The target was an OmpA/MotB family protein from Clostridioides difficile, possibly a single domain of it, and the binder was a 66-residue miniprotein.

Target sequence: MDKNDKSNLEQDLKDKVNNSNLQNSVTVKDDSRGILLELDDSILFDSGISELKVDSKATLNKVYDMIKMMKNKIVIEGHTDNVPVKSSTHESNWDLSSSRAVSVVRYFVEEKGMDPRLFSATGCGEYQPLVSNETAKGRAENRRVNILITID

Starting binder sequence: QENELTLDFDDLKDYGKAKPATFKADGKDLYFVGVMDKNKRLHLFPVPDDAELTDDELKKYVEKVQ

The site combined a helical face of the target, including Trp94, Val102 and Arg106, with a neighboring strand. The binder's fourth strand paired with the target strand, its Leu42 and Leu44 forming backbone hydrogen bonds with target Gly123 and Ala121, while other binder side chains lay against the helical face.

All structures and binding changes described here came from a model's predictions, not from measurement. Each variant was compared with the template, the best design up to that point.

## Variant 1: F9W

Binder Phe9, in the first helix, rested against target Asp95. With tryptophan in its place, predicted binding was essentially unchanged. The larger ring also reached target Trp94, and binder Leu5 met target Ser98, but the extra contact brought no evident advantage. The starting design remained the template.

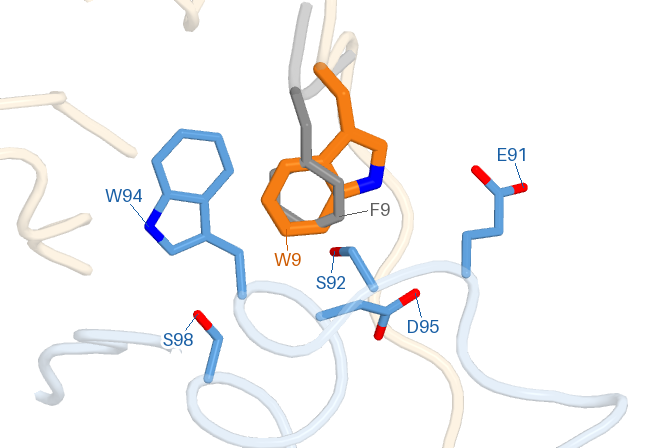
F9W near target Trp94, Asp95 and Ser98, with the old side chain in gray, the new one in orange and target residues in blue. In every panel, a dashed line is a polar contact in that particular model; the description keeps to bonds found in a majority of the models.

## Variant 2: H43N

Binder His43, in the pairing strand, only grazed target Ala121 and Thr122. Substituting asparagine had a neutral predicted effect and was not retained. The amide formed a hydrogen bond with Thr122, which may simply have replaced bonds both groups could make with water.

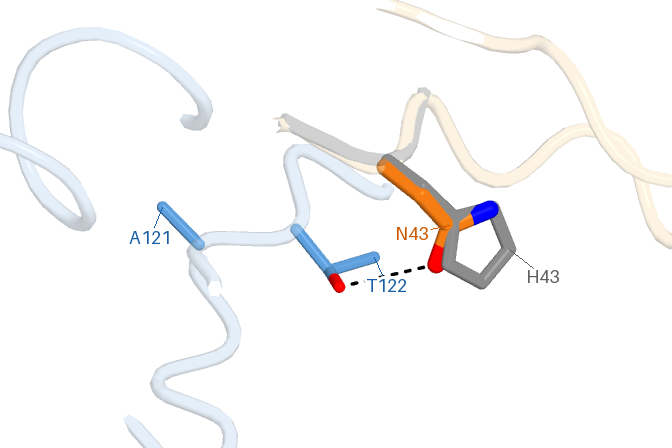
H43N beside target Ala121 and Thr122.

## Variant 3: H43Y

The same lightly engaged histidine was changed to tyrosine. This was predicted to weaken binding, and the variant was dropped. The model could not place the binder reliably, but the contrast with asparagine suggested that a larger ring was poorly suited to this spot beside the target strand.

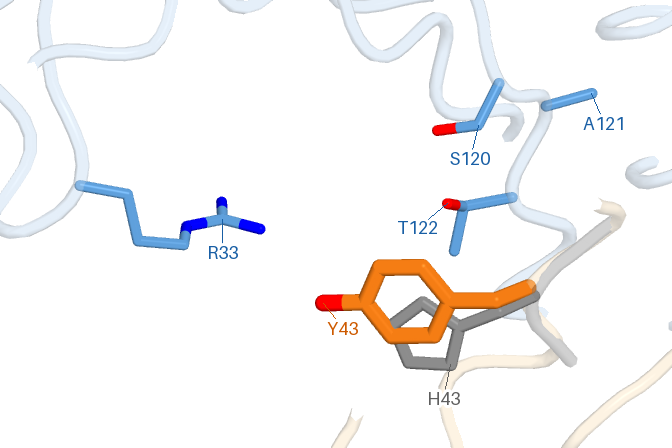
H43Y with target Arg33, Ser120, Ala121 and Thr122.

## Variant 4: A25L and F32I

Binder Ala25, in the second strand, had marginal contact with target Arg106, and Phe32, in the third, lay against target Val102. Predicted binding was much weaker with leucine and isoleucine at these positions, so neither was kept. No dependable arrangement of the complex emerged. Added bulk at 25 or a branch close to the backbone at 32 could have disturbed the fit.

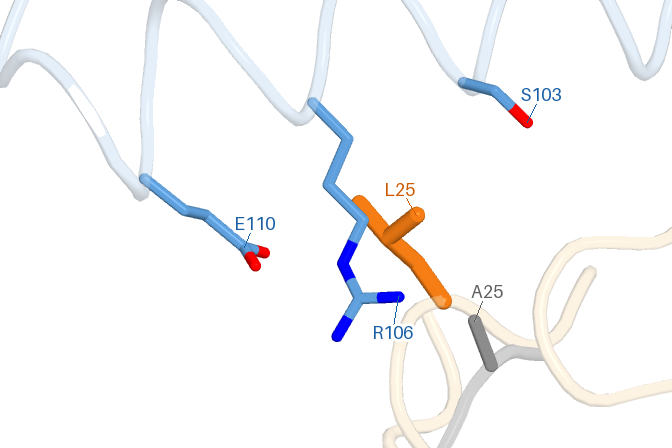
A25L near target Ser103, Arg106 and Glu110, with the variant laid onto the earlier design's pose.

## Variant 5: A25D

Binder Ala25, at the fringe of target Arg106, next became aspartate. Predicted binding held level, and the template stood. The carboxylate formed a salt bridge with Arg106, but binder Asn3 lost its hydrogen bonds to target Ser50 and Ser103. Gain and loss may have canceled.

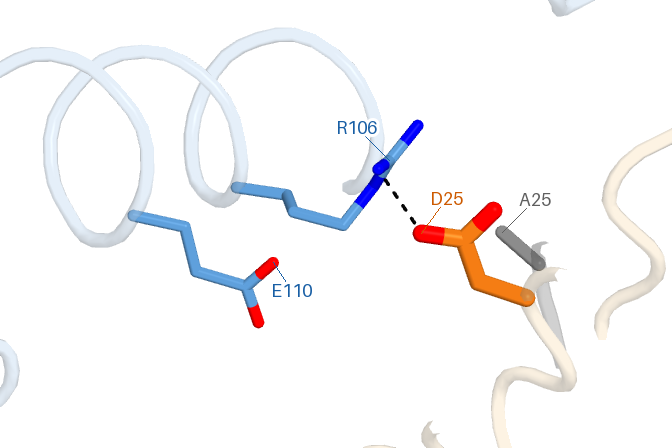
A25D with target Arg106 and Glu110.

## Variant 6: L30M and F32L

Both substitutions fell in the binder's third strand, where Leu30 contacted target Arg106 and Phe32 contacted target Val102. The pair was predicted to improve binding and entered the template.

Met30 and Leu32 kept the same partners. Binder Phe23 now also lay against target Ser103 and Arg106, although binder Pro46 lost its packing with target Phe119. A flexible methionine and a smaller leucine may together have let the sheet settle more closely on the helix; their separate contributions were unknown.

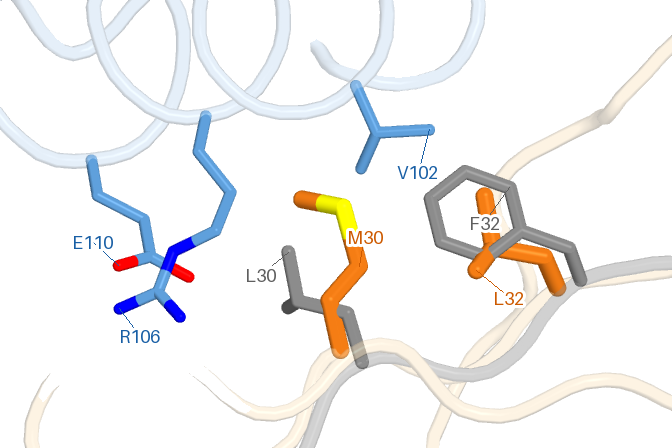
L30M and F32L with target Val102, Arg106 and Glu110.

## Variant 7: A25V and L42I

In the new template, binder Ala25 made a backbone hydrogen bond to target Arg106, and Leu42 paired with target Gly123. Valine and isoleucine at these sites made little difference to predicted binding and were not adopted. Val25 lay against Arg106, while Ile42 reached target Trp94 and preserved the pairing. Both residues are common in strands, which may explain the tolerance.

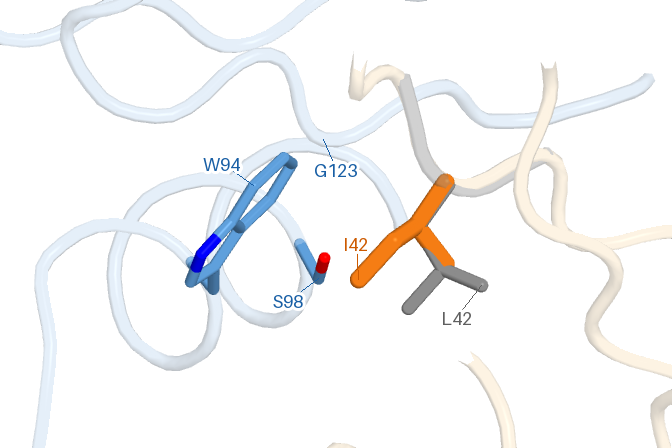
L42I with target Trp94, Ser98 and Gly123.

## Variant 8: A25M and R41N

Methionine replaced binder Ala25, beside target Arg106, and asparagine replaced Arg41. This arginine of the pairing strand had lain across target Thr122 and Cys124 and hydrogen-bonded to Gln128, despite the like charge of target Arg33 nearby.

The predicted effect was strongly negative, and the variant was discarded. Its placement on the target was uncertain. Asparagine was probably too short to cover the same surface, but crowding at 25 was also possible, since only smaller residues had been tolerated there.

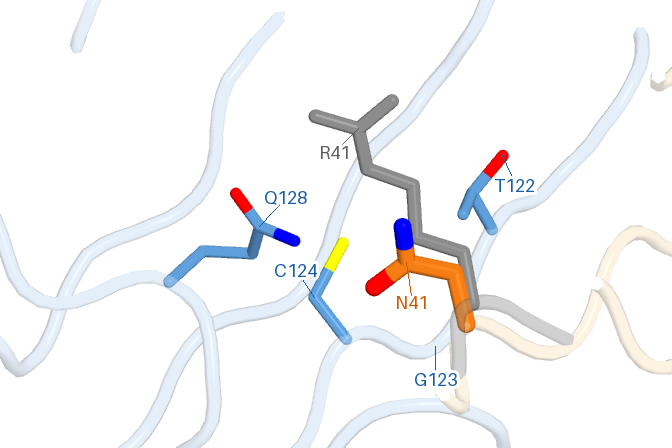
R41N with target Thr122, Gly123, Cys124 and Gln128.

## Variant 9: E4V

Binder Glu4, in the first strand, had no persistent contact with the target. Changing it to valine was predicted to impair binding severely, so glutamate stayed. The model found no convincing complex, and the contacts offered no explanation.

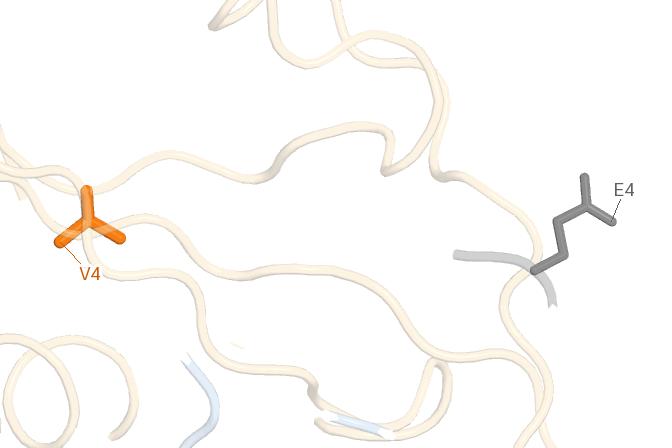
E4V, with the variant laid onto the earlier design's pose and no target residue close enough to be drawn.

## Variant 10: K19L

Binder Lys19, in the second strand, likewise made no lasting contact with the target. Predicted binding was stronger with leucine, and this variant became the template.

Leu19 also stayed clear of the target. Elsewhere, binder Asp26 gained a salt bridge with target Arg106, while hydrogen bonds from the binder's Lys28 backbone to Arg106 and from its Arg41 to target Gln128 disappeared. The benefit was presumably indirect, perhaps through a steadier sheet or the removal of a positive charge.

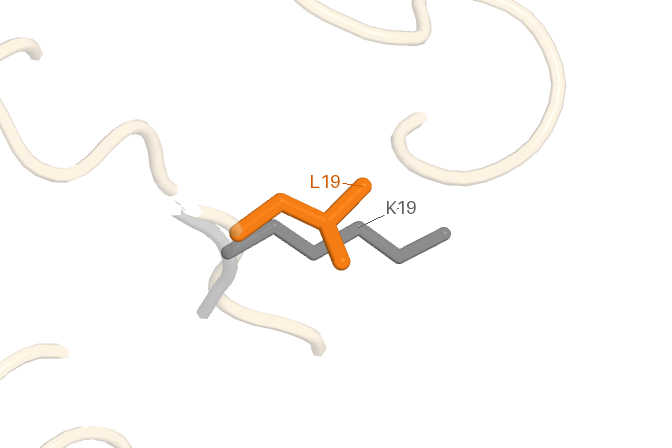
K19L, with no target residue close enough to be drawn.

## Variant 11: H43F

Binder His43, still only brushing target Ala121 and Thr122, was replaced by phenylalanine. The substitution was predicted to weaken binding greatly and was not kept. The ring lay against Thr122, but binder Asp26 lost its salt bridge and Met30 lost a contact with target Val109. Together with the tyrosine result, this suggested that a bulky aromatic here unsettled the wider interface.

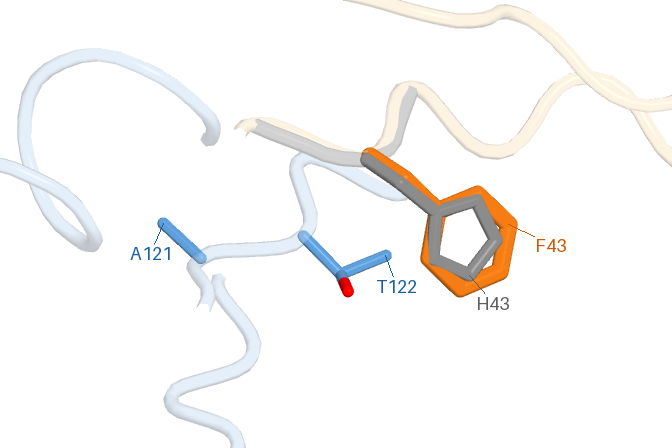
H43F beside target Ala121 and Thr122.

## Variant 12: E2K and K40L

Binder Glu2, in the N-terminal loop, hydrogen-bonded to target Thr89. Lys40, in the pairing strand, lay against target Trp94 and Tyr127 and made a backbone hydrogen bond to Trp94. With lysine at 2 and leucine at 40, predicted binding was far weaker, and the template was unchanged.

Lys2 touched Thr89 without the hydrogen bond. Leu40 kept the backbone bond and the Tyr127 contact but no longer packed against Trp94, and the binder's Asp26 salt bridge was lost. Branched leucine may have fitted poorly beside the aromatic rings, though neither substitution was tested alone.

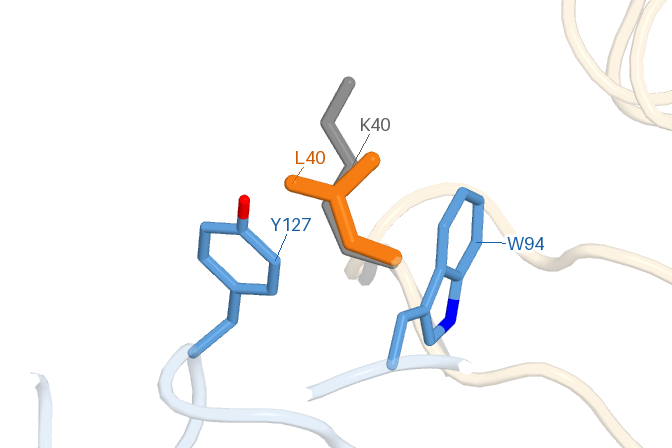
K40L with target Trp94 and Tyr127.

## Variant 13: F9W and D29T

Binder Phe9, against target Asp95, again became tryptophan, this time with threonine replacing Asp29, a third-strand residue without regular target contact. The combination was predicted to strengthen binding and was carried forward.

Trp9 contacted both Trp94 and Asp95 of the target, while Thr29 stayed out of the interface. Threonine favors strands and may have steadied the sheet. However, F9W had been neutral on an earlier template, so the gain could have come from D29T, from the pairing or from the changed background.

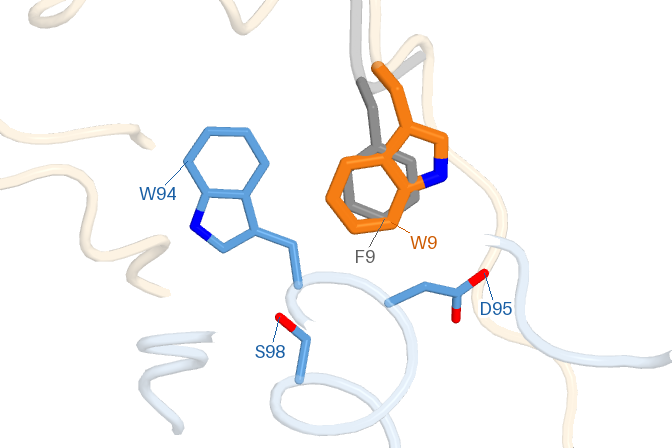
F9W with target Trp94, Asp95 and Ser98.

## Variant 14: F23S and P46L

Binder Phe23, in the second strand, covered target Ser99, Val102, Ser103 and Arg106. Pro46, in the pairing strand, merely skimmed target Val105, Pro116, Phe119 and Ser120. Substituting serine and leucine, respectively, was predicted to impair binding drastically, and both were dropped. The complex could not be modeled with confidence. Losing the broad phenyl ring was a plausible cause, although P46L may have contributed.

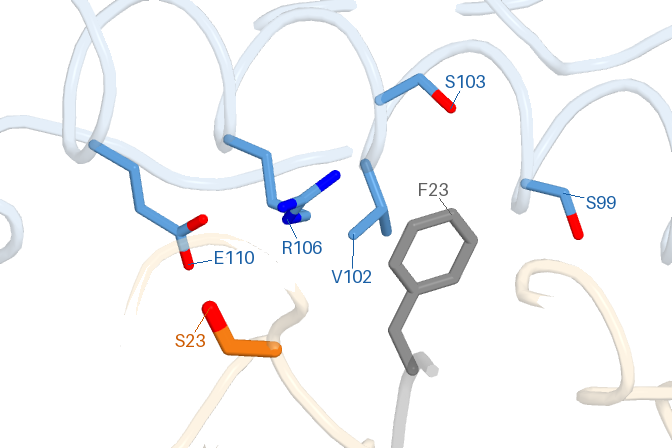
F23S near target Ser99, Val102, Ser103 and Arg106, with the variant laid onto the earlier design's pose.

## Variant 15: E4V

Valine was tried again at binder Glu4, which still had no stable target partner. The predicted effect was negative, and the template was retained. Val4 made no consistent contact either. An influence on the binder's fold or overall charge was conceivable, but the interface did not reveal one.

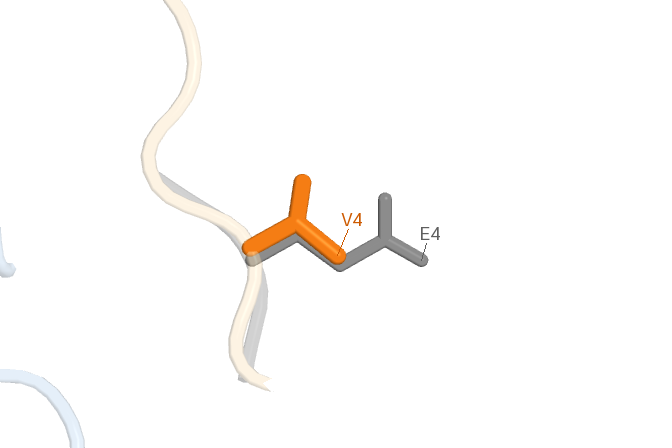
E4V, with no target residue close enough to be drawn.

## Variant 16: N3R and R41L

Binder Asn3 hydrogen-bonded to target Ser103 and the Ser50 backbone and touched Glu51, while binder Arg41 spanned target Thr122, Cys124 and Gln128. Arginine at 3 with leucine at 41 gave weaker predicted binding and was not pursued.

Arg3 left the old partners for a salt bridge with target Glu91. Leu41 no longer reached Thr122, and binder Asn39 lost its backbone bond to Gln128. The new ion pair and relief from the like charge of target Arg33 apparently did not offset these losses.

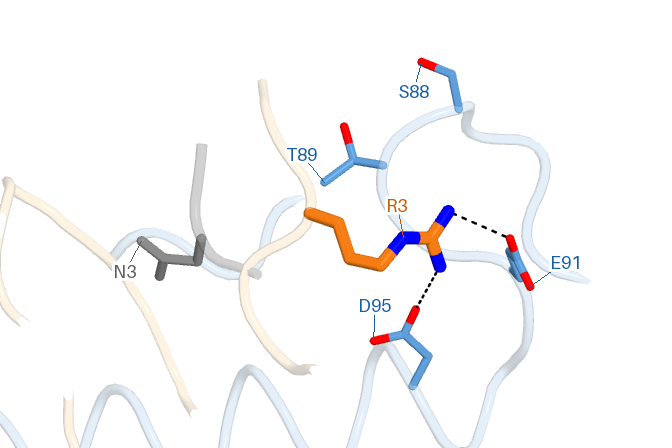
N3R with target Ser88, Thr89, Glu91 and Asp95, with the old binder laid onto the new pose.

## Variant 17: D26N and K40R

Asparagine replaced binder Asp26, the loop residue paired with target Arg106, and arginine replaced Lys40, against target Trp94 and Tyr127. These substitutions were predicted to weaken binding and were left behind. Arg40 preserved the lysine's contacts, whereas Asn26 disengaged from the target. Leaving Arg106 with no partner at 26 may have been costly, though the bulkier Arg40 could not be excluded.

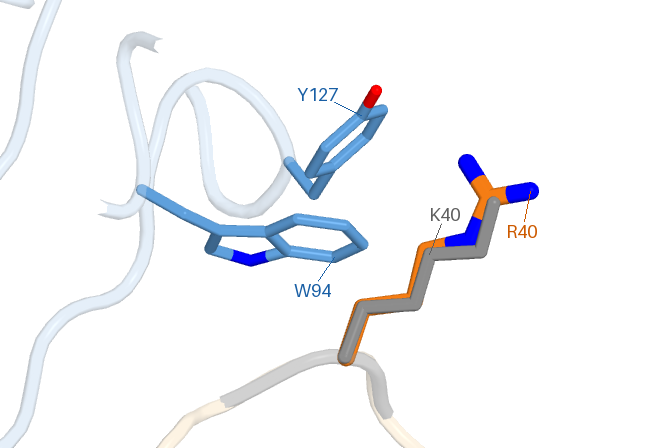
K40R with target Trp94 and Tyr127.

## Variant 18: N3Y and K40A

Binder Asn3, bonded to target Ser50 and Ser103, became tyrosine, and Lys40, beside target Trp94 and Tyr127, became alanine. Predicted binding was about the same, so the template stayed.

Tyr3 held Ser50 through a backbone bond and touched target Glu51, but lost Ser103. Ala40 gave up Tyr127 yet kept both packing and the backbone bond with Trp94. Binder Glu4 newly met target Thr89 and His90. The Trp94 contact thus seemed more important than the lysine's charge, unless other changes compensated.

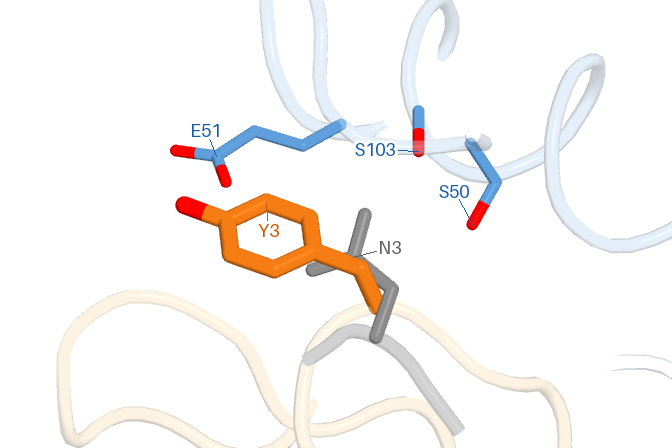
N3Y with target Ser50, Glu51 and Ser103.

## Variant 19: E2K and D26F

Lysine replaced binder Glu2, hydrogen-bonded to target Thr89, and phenylalanine replaced Asp26, the salt-bridge partner of target Arg106. The predicted effect was negligible, and neither was adopted. Lys2 only skirted the target, while Phe26 lay against Arg106, perhaps making up for the ion pair. The tolerance of E2K here cast suspicion on K40L in variant 12, without proving it responsible.

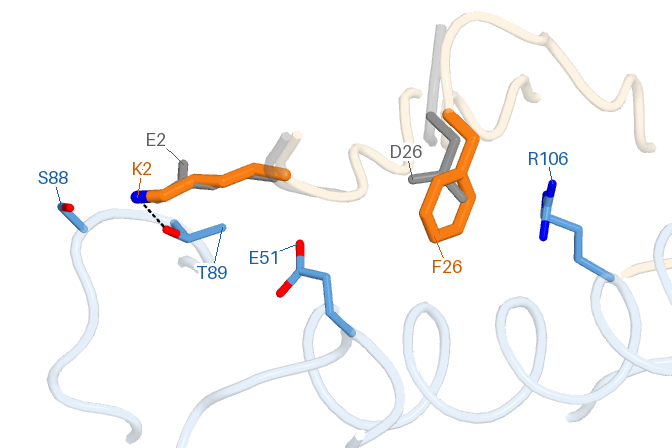
E2K and D26F with target Glu51, Ser88, Thr89 and Arg106.

## The final design

Variant 13 was the best design overall, carrying F9W, K19L, D29T, L30M and F32L. Its predicted binding was much stronger than that of the starting design, and its interface was modeled with confidence.

Final binder sequence: QENELTLDWDDLKDYGKALPATFKADGKTMYLVGVMDKNKRLHLFPVPDDAELTDDELKKYVEKVQ

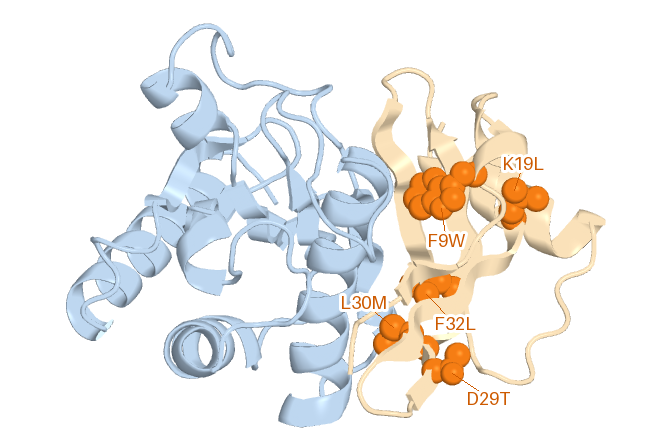
The final complex, with the target in pale blue, the binder in pale orange and side chains that differ from the start as orange spheres.

## What the target wants from a binder

The predictions favored a strand paired with target Ala121 and Gly123 through the backbone of binder positions 44 and 42. Along it, they favored long Arg41 over target Thr122, Cys124 and Gln128, compact polar histidine or asparagine at 43, and a residue at 40 that stayed against target Trp94. Binder Trp9 and Met36 also covered that tryptophan.

On the helical face, the preferred arrangement placed binder Phe23 and Leu32 over target Val102, with Met30 and a small residue at 25 against target Arg106. That arginine appeared to accept either an acidic or an aromatic partner at binder position 26. Binder Asn3 added hydrogen bonds at the edge. Outside the interface, the predictions favored Leu19 and Glu4, with Thr29 supported only alongside Trp9.

The clearest substitutions to avoid were phenylalanine or tyrosine at 43 and valine at 4. Large residues at 25, serine at 23, leucine or arginine at 40 and shorter side chains at 41 also accompanied weaker predicted binding, though only in paired substitutions. An added hydrogen bond or salt bridge did not by itself ensure a predicted gain.